# Recognizing a basic surface on an RNA-binding protein

A surface rich in lysine and arginine poses a particular chemical problem. Its charges invite salt bridges, but water competes for them, and its nonpolar groups lie scattered among flexible side chains. A 92-residue helical minibinder faced such a site, formed largely of loops, on an RNA-binding protein from unclassified Candidatus Omnitrophota.

Target sequence: MPIIIDGWNLIRSGESDIDDIEEESIESAKKLISYLKTFQETHKDAITVVFDSSREYLDLNHDNNTALSVVPARNADEYIKKYVDEIPERQRRNLRVVSSDNDIYYYAKKSYAAPIKSEEFWHKLKFKPNRHNKLKP

Starting binder: SLEEELSRKIRKVIKEQFPMNPEQVEELVEYLKGVNKVLRKMGTKEAKREVLRLYLLNYFEDDGSFNEEALDEFIDDLMKVFEEYERKRRRQ

The two are predicted to dock like this:
């Protein structure tokens, strides 16, 4: 299922494994990308990570693809809300929106998407699923 | 061909319910074609439905976060596609 993530909010959240001493650093963003790639080893979810940034490009040593896309946005809040708005309402039930920012969280909720608090999503990123239970037809 | 029609109808059902990119859609189409072959071994519609649910929950790595109404609707739509395919395949 597709996931859209408020990047800096997730990094700065209370359950974060990422020490963001230099706020909004490239190094912190790279660490998040590594966590997301590990998550995708056992999850089919496509991920869009939105970073609030005045830059048009973040040098994260990652080439965007259909599985994991990094988006620098001048206003991450507005980008995420527009992303939700552009999805047909029936499909939004299968869209996850990751943020603990109340404005984004409750916007997703009232739009019939599936908001997840950043702290809750960290529990998912840290969980190690049992690969022996995978079903293949 | 009948196989192409199966793929097309599965793709339509996926696109109606999920905001997926084309690569994700095609991966799920191939997975569900495989599941359909497993379902042929089940004796009842109810057993097929339960097995389909199990494969879908496993595919999505569900931890209880899947919208249950959405999953039920998706299963119902897929069952219709698979039943139509089986009727046509048996008439060949």
């Amino acid at each position: 299922m597709p996931i859209i993530i408020d990047g800096w909010n997730l990094i700065r959240s209370g359950e974060s494994d990422i020490d963001d001493i230099e706020e909004e650093s490239i190094e912190s963003a790279k660490k998040l990308i590594s966590y997301l790639k590990t998550f995708q080893e056992t999850h089919k979810d496509a991920i869009t990570v939105v970073f609030d940034s005045s830059r048009e490009y973040l040098d994260l040593n990652h080439d965007n693809n259909t599985a994991l896309s990094v988006v620098p946005a001048r206003n991450a809040d507005e980008y995420i809300k527009k992303y939700v708005d552009e999805i047909p309402e029936r499909q939004r039930r299968n869209l996850r929106v990751v943020s603990s920012d109340n404005d984004i969280y409750y916007y997703a909720k009232k739009s019939y998407a599936a908001p997840i608090k950043s702290e809750e999503f960290w529990h998912k990123l840290k969980f190690k699923p049992n690969r022996h239970n995978k079903l293949k037809p | 061909s009948l196989e192409e029609e199966l793929s097309r109808k599965i793709r339509k059902v996926i696109k109606e319910q999920f905001p997926m990119n084309p690569e994700q859609v095609e991966e799920l189409v191939e997975y569900l074609k495989g599941v359909n072959k497993v379902l042929r071994k089940m004796g009842t519609k109810e057993a097929k439905r339960e097995v389909l649910r199990l494969y879908l929950l496993n595919y999505f790595e569900d931890d209880g976060s899947f919208n249950e109404e959405a999953l039920d609707e998706f299963i119902d739509d897929l069952m219709k596609v698979f039943e139509e395919y089986e009727r046509k395949r048996r008439r060949q």

All structures and binding effects described here were predicted, and none was measured. Each variant was made from the current lead, initially the starting binder, and compared with it. Residues belong to the binder unless assigned to the target.

## Q24N

Q24, in helix 2, hydrogen-bonded to the backbone of target K44 and touched target A46. Shortening it was predicted to be severely damaging. No reliable binding geometry emerged, possibly because asparagine could not reach that backbone.

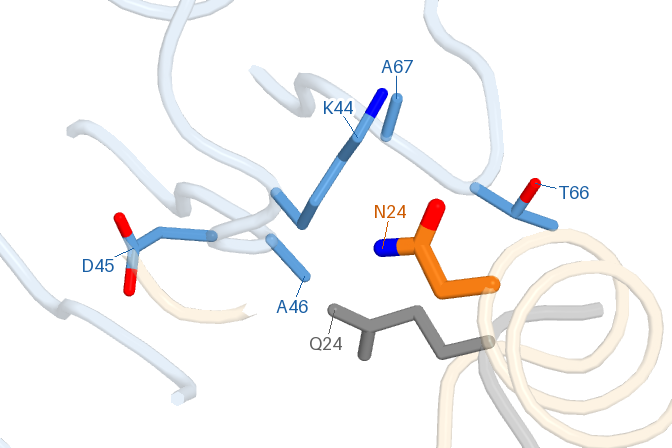
Q24N near target K44 and A46, with the old side chain gray, the new one orange and target residues blue. Only one of the repeated predictions is pictured each time, with dashes for its possible hydrogen bonds; the description keeps to bonds found in a majority of the models.

## P19Y and N58E

Loop residue P19 lay against target P2, I87 and Q91, while N58 in helix 3 hydrogen-bonded to the target backbone at N133 and L135. The pair was predicted to be tolerated, without gain, and was not retained. Y19 kept proline's partners and E58 kept the bond to target L135; new hydrogen bonds elsewhere may have offset the losses.

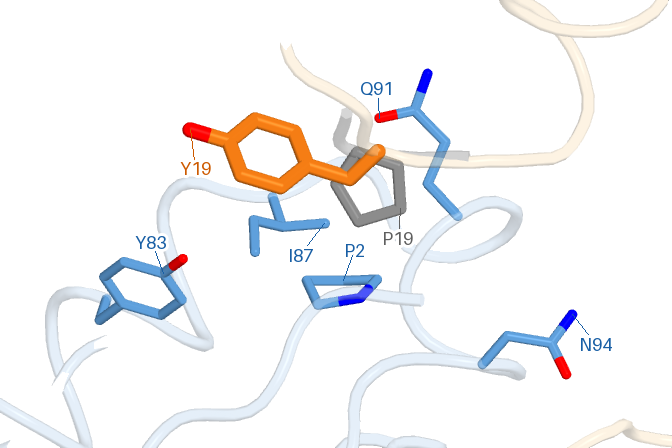
P19Y beside target P2, I87 and Q91.

## E5I and Q17F

In helix 1, E5 had no lasting target contact, and the Q17 backbone bonded to target N94. This variant was a poorer predicted binder. F17 preserved the bond and met target R90, but F60 left target M1, a possible cost attributable to neither mutation alone.

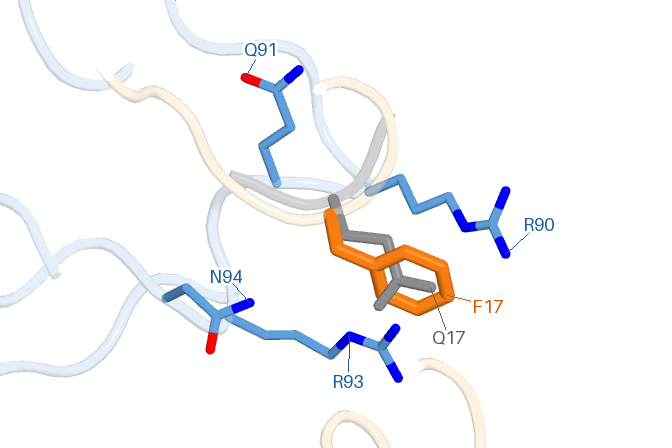
Q17F near target R90 and N94.

## N21Y and Y31F

Loop residue N21 hydrogen-bonded to the backbone of target T66, and Y31 in helix 2 rested on target P137. Together the mutations were predicted to be damaging. Y21 touched target A46 and T66 without the hydrogen bond, while F31 stayed on target P137. Losing the amide or the hydroxyl may have outweighed the added packing.

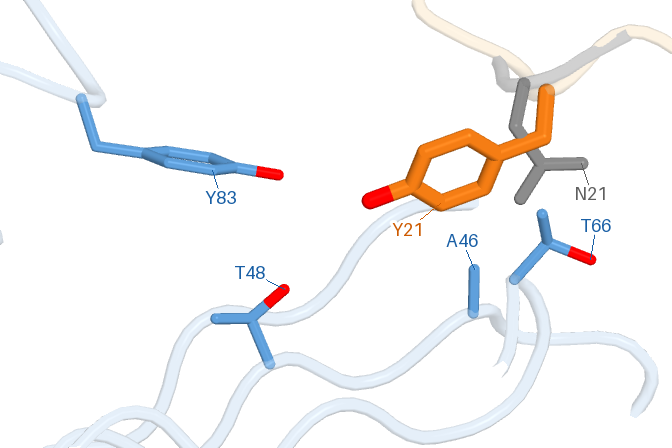
N21Y beside target A46 and T66.

## Q17F and L54E

Q17 bonded through its backbone to target N94, and L54 in helix 3 contacted target L135. The result was a poorer predicted binder. F17 again met target R90, while E54 placed a charge against nonpolar target L135, plausibly a mismatch. Q17F was a suspect too, though not isolated.

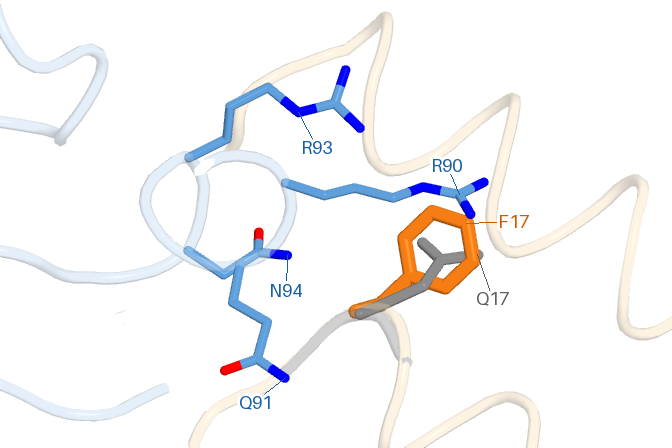
Q17F with target R90, Q91, R93 and N94.

## Y55L and E73R

Y55 in helix 3 lay against target L135 and P137; E73 in helix 4 formed salt bridges with target R90 and R93. Replacing both was predicted to be highly damaging. The complex could not be modelled reliably, perhaps reflecting both lost aromatic packing and repulsion between arginines.

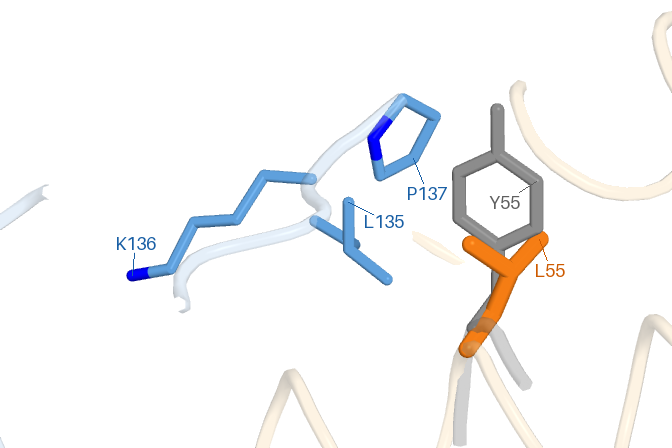
Y55L near target L135 and P137.

## N67Q

N67, in the loop before helix 4, touched target R93. Lengthening it gave a poorer predicted binder. Q67 still touched that arginine, and the contacts offered no explanation.

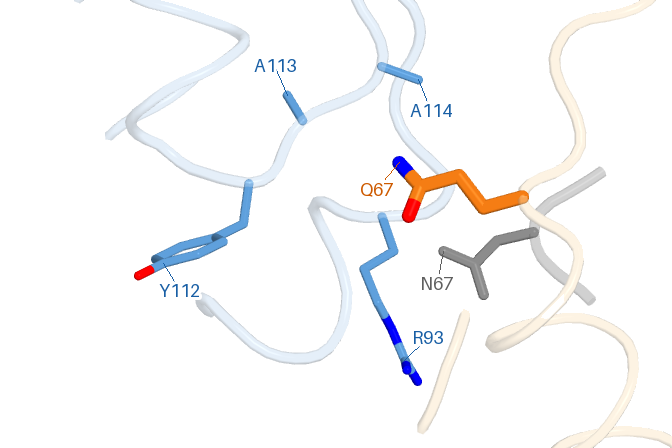
N67Q beside target R93.

## D63Y

D63, in the same loop, formed a salt bridge with target K124. Tyrosine was predicted to be strongly advantageous, and this variant became the current lead. The binder settled differently, with Y63 against target M1, K44 and D45. M20 also reached target M1 and P19 reached target N94, although hydrogen bonds to target T66 disappeared. A ring covering methionine and the aliphatic stem of lysine probably offered more than an ion pair competing with water.

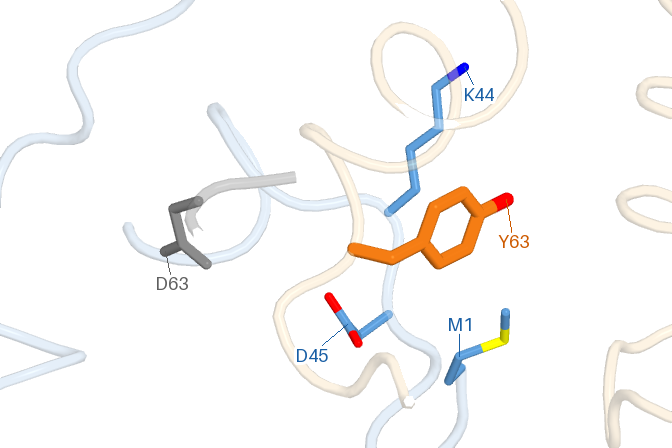
D63Y with target M1, K44 and D45, the old binder superimposed on the new pose.

## Y31R and Y55L

Both tyrosines contacted target P137 in the current lead; Y55 also touched target L135, whose backbone hydrogen-bonded to Y31. The variant was a much poorer predicted binder. Neither replacement held the target, and V35 and V38 lost target P137, suggesting that the rings had jointly secured the target's tail.

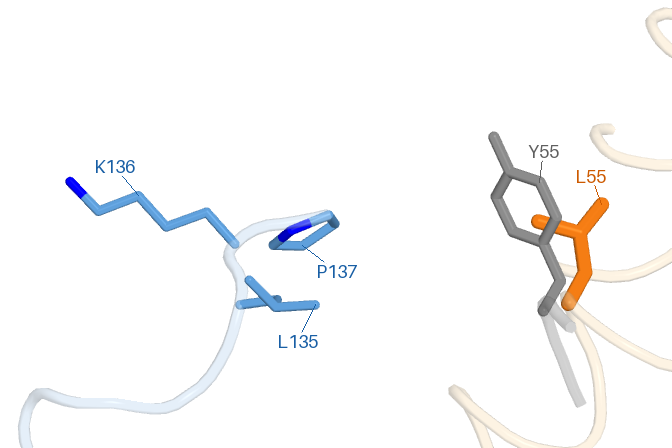
Y55L with target L135, K136 and P137.

## E27R and S65V

E27 in helix 2 paired with target K44, and the backbone of loop residue S65 bonded to target D45. These mutations were predicted to be very damaging. Both positions disengaged, and E61 lost hydrogen bonds to target R131 and H132. Charge reversal beside lysine or a branched residue straining the loop could have been responsible.

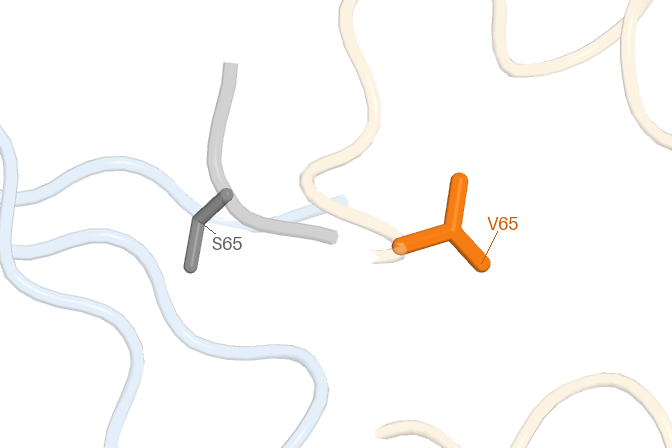
S65V, with the old binder overlaid on the new pose and no target residue near enough to draw.

## P19G

P19 now nestled among target P2, I87, Q91 and N94. Glycine made a poorer predicted binder. It only grazed target P2 and Q91, and M20 lost target M1. Removing the ring probably sacrificed both packing and loop rigidity.

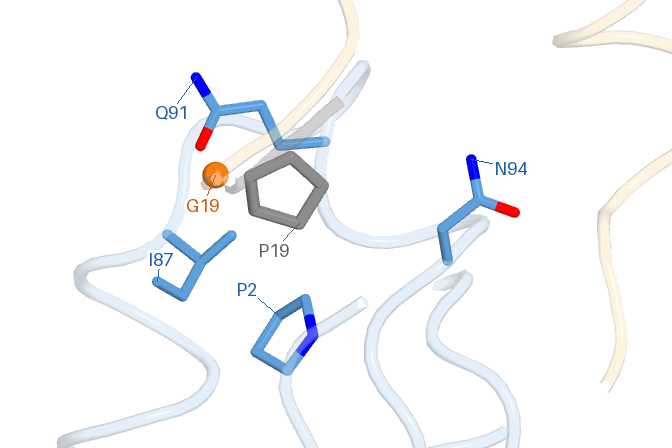
P19G near target P2, I87, Q91 and N94.

## K15H and F60Y

The backbone of K15 in helix 1 bonded to target Q91, and F60 in helix 3 touched target M1. The combination was predicted to be strongly damaging. H15 kept its bond and Y60 added target K44, but P19, Y31 and E61 each lost an interaction. The extra hydroxyl may have displaced the interface, though histidine could also have contributed.

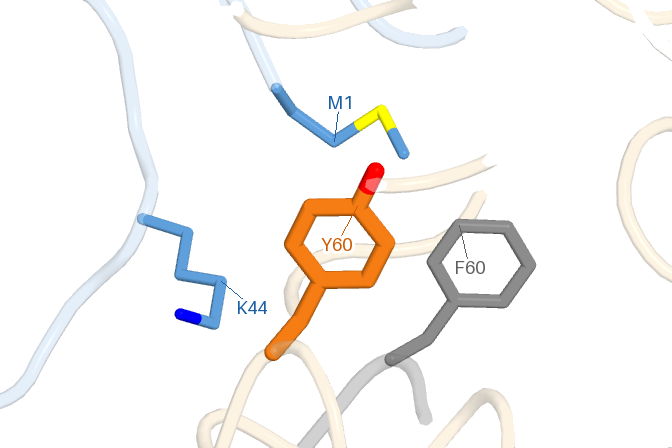
F60Y beside target M1 and K44.

## P19M

Methionine replaced the proline seated against target P2, I87, Q91 and N94. A far poorer predicted binder resulted, with no dependable placement on the target. Since tyrosine had been tolerated in an earlier double variant, this site may prefer a ring to a flexible chain.

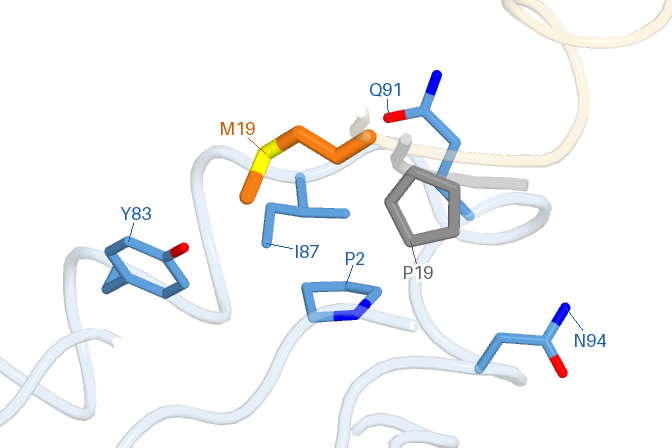
P19M near target P2, Y83 and I87.

## S65M and N67E

The backbones of S65 and N67 bonded to target D45 and N94, respectively, and N67 also touched target R93. Mutating both was predicted to be severely damaging. M65 reached target I3, R96, I116, F121 and K124, but E67 merely brushed target R96 and both original bonds vanished. The new packing apparently could not repay the disturbance to the loop.

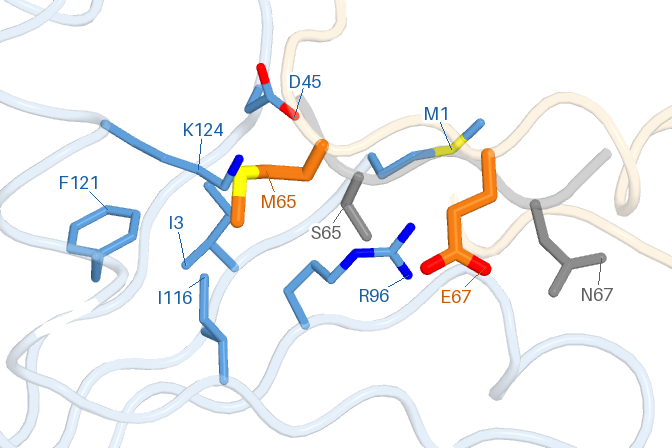
S65M and N67E with target I3, D45, R96 and F121.

## E16T

E16, in helix 1, only skimmed target R90 and Q91. Threonine was predicted to be tolerated, leaving the current lead unchanged. Its contact was equally faint, consistent with a peripheral position.

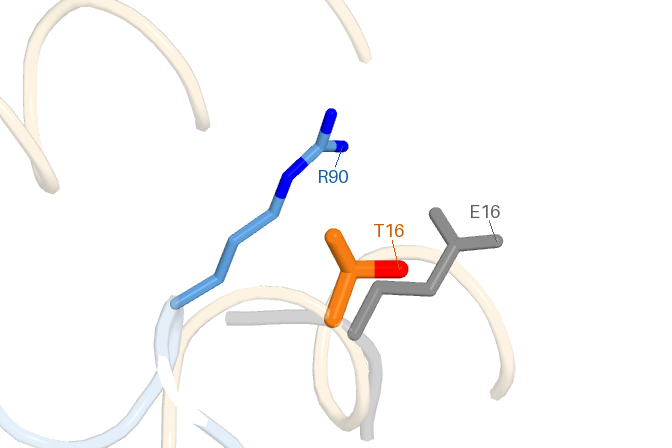
E16T near target R90.

## Y31Q and E61V

Y31 held target L135 and P137, while E61 in helix 3 hydrogen-bonded to target R131 and H132. This was a much poorer predicted binder. Neither new residue maintained contact, and V35 lost target P137. Releasing two holds on the target's tail was the likely cause.

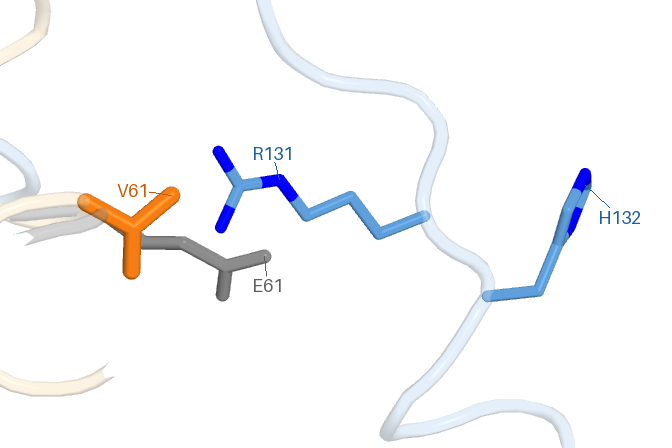
E61V near target R131 and H132.

## V38L and G64Y

V38 in helix 2 touched target P137, and loop residue G64 made a backbone hydrogen bond to target D45. Predicted to be advantageous, both mutations entered the current lead. L38 remained on target P137. Y64 preserved the backbone bond while covering target I3, F39, R96, I116, F121 and K124, although E61 lost some contacts. Filling this largely nonpolar patch plausibly helped, but the two contributions were not separated.

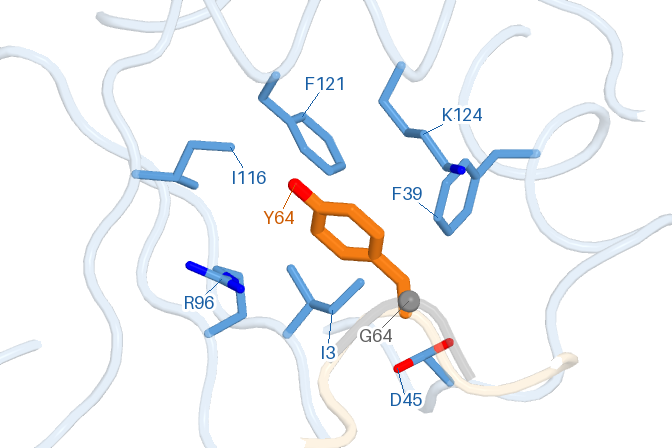
G64Y among target I3, F39, R96, I116 and F121.

## D62E and A70T

D62, ending helix 3, shared a backbone hydrogen bond with target K44 and a salt bridge with target K134. A70 in helix 4 scarcely reached target R93 and N94. The variant was a better predicted binder and became the current lead. E62 bridged both lysines, T70 lay against target R93 and hydrogen-bonded to target N94, and E61 regained its bonds to target H132. Longer reach, the new hydroxyl or both may have supplied the gain.

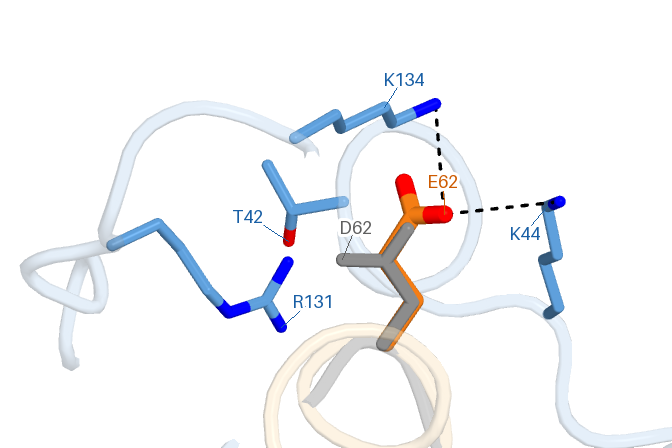
D62E with target K44 and K134.

## M20L and S65W

Loop residues M20 and S65 both touched target M1, and S65 also hydrogen-bonded to target P2 and D45. The pair was predicted to be highly damaging. L20 kept its contact, but W65 gave up serine's side-chain bonds and entered the patch Y64 had covered, while E62 lost its backbone bond to target K44. Competition for one patch probably shifted the loop.

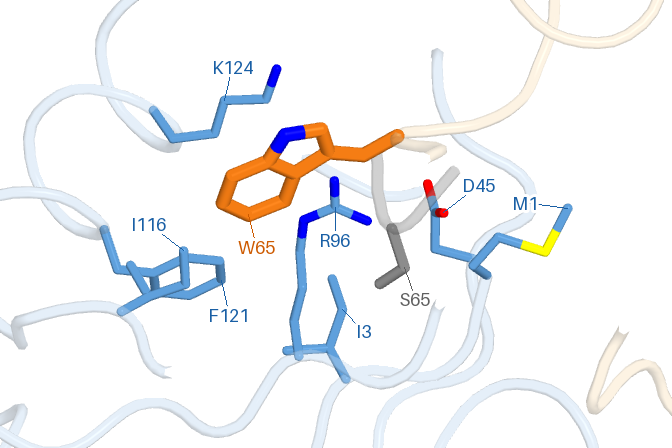
S65W among target I3, R96, I116 and F121.

## The resulting design

The best design carried V38L, D62E, D63Y, G64Y and A70T. It was a far better predicted binder than the starting sequence, with a confidently modelled interface.

Final binder: SLEEELSRKIRKVIKEQFPMNPEQVEELVEYLKGVNKLLRKMGTKEAKREVLRLYLLNYFEEYYSFNEETLDEFIDDLMKVFEEYERKRRRQ

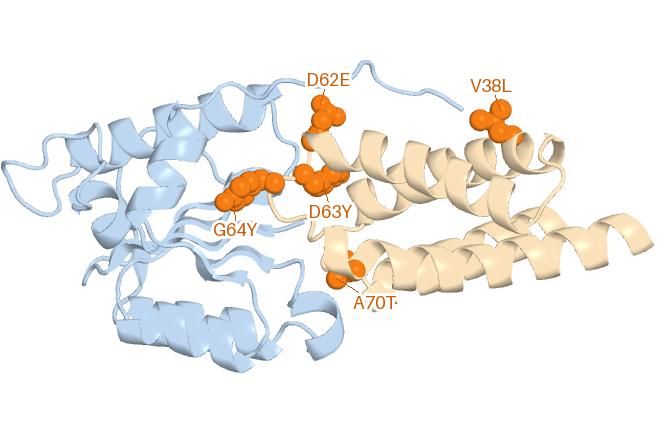
The final complex, with the target pale blue, the binder pale orange and the mutated side chains as orange spheres.

## What the target asks of a binder

The predictions favored aromatic packing framed by well-placed polar groups. The clearest single gain was tyrosine at binder position 63, against target M1, K44 and D45. Y64, introduced with L38, covered the patch around target I3 and F121. Beside them, position 65 appeared to need a small hydrogen-bonding residue: every bulkier replacement fared much worse, although each came with a second mutation.

Elsewhere, the favored design kept proline at 19 and the full reach of glutamine at 24. It cradled target L135 and P137 with Y31, Y55 and aliphatic neighbors, while N58 and E61 hydrogen-bonded along the same tail. Acidic E27 and E62 met target K44, E73 and D77 met target R90, and T70 offered a hydroxyl to target N94.

The predictions argued against glycine or methionine at 19, and against combinations that reversed the charges at 27 or 73 or removed the rings holding the tail. Added bulk was best placed where it preserved the hydrogen bonds that positioned the loop.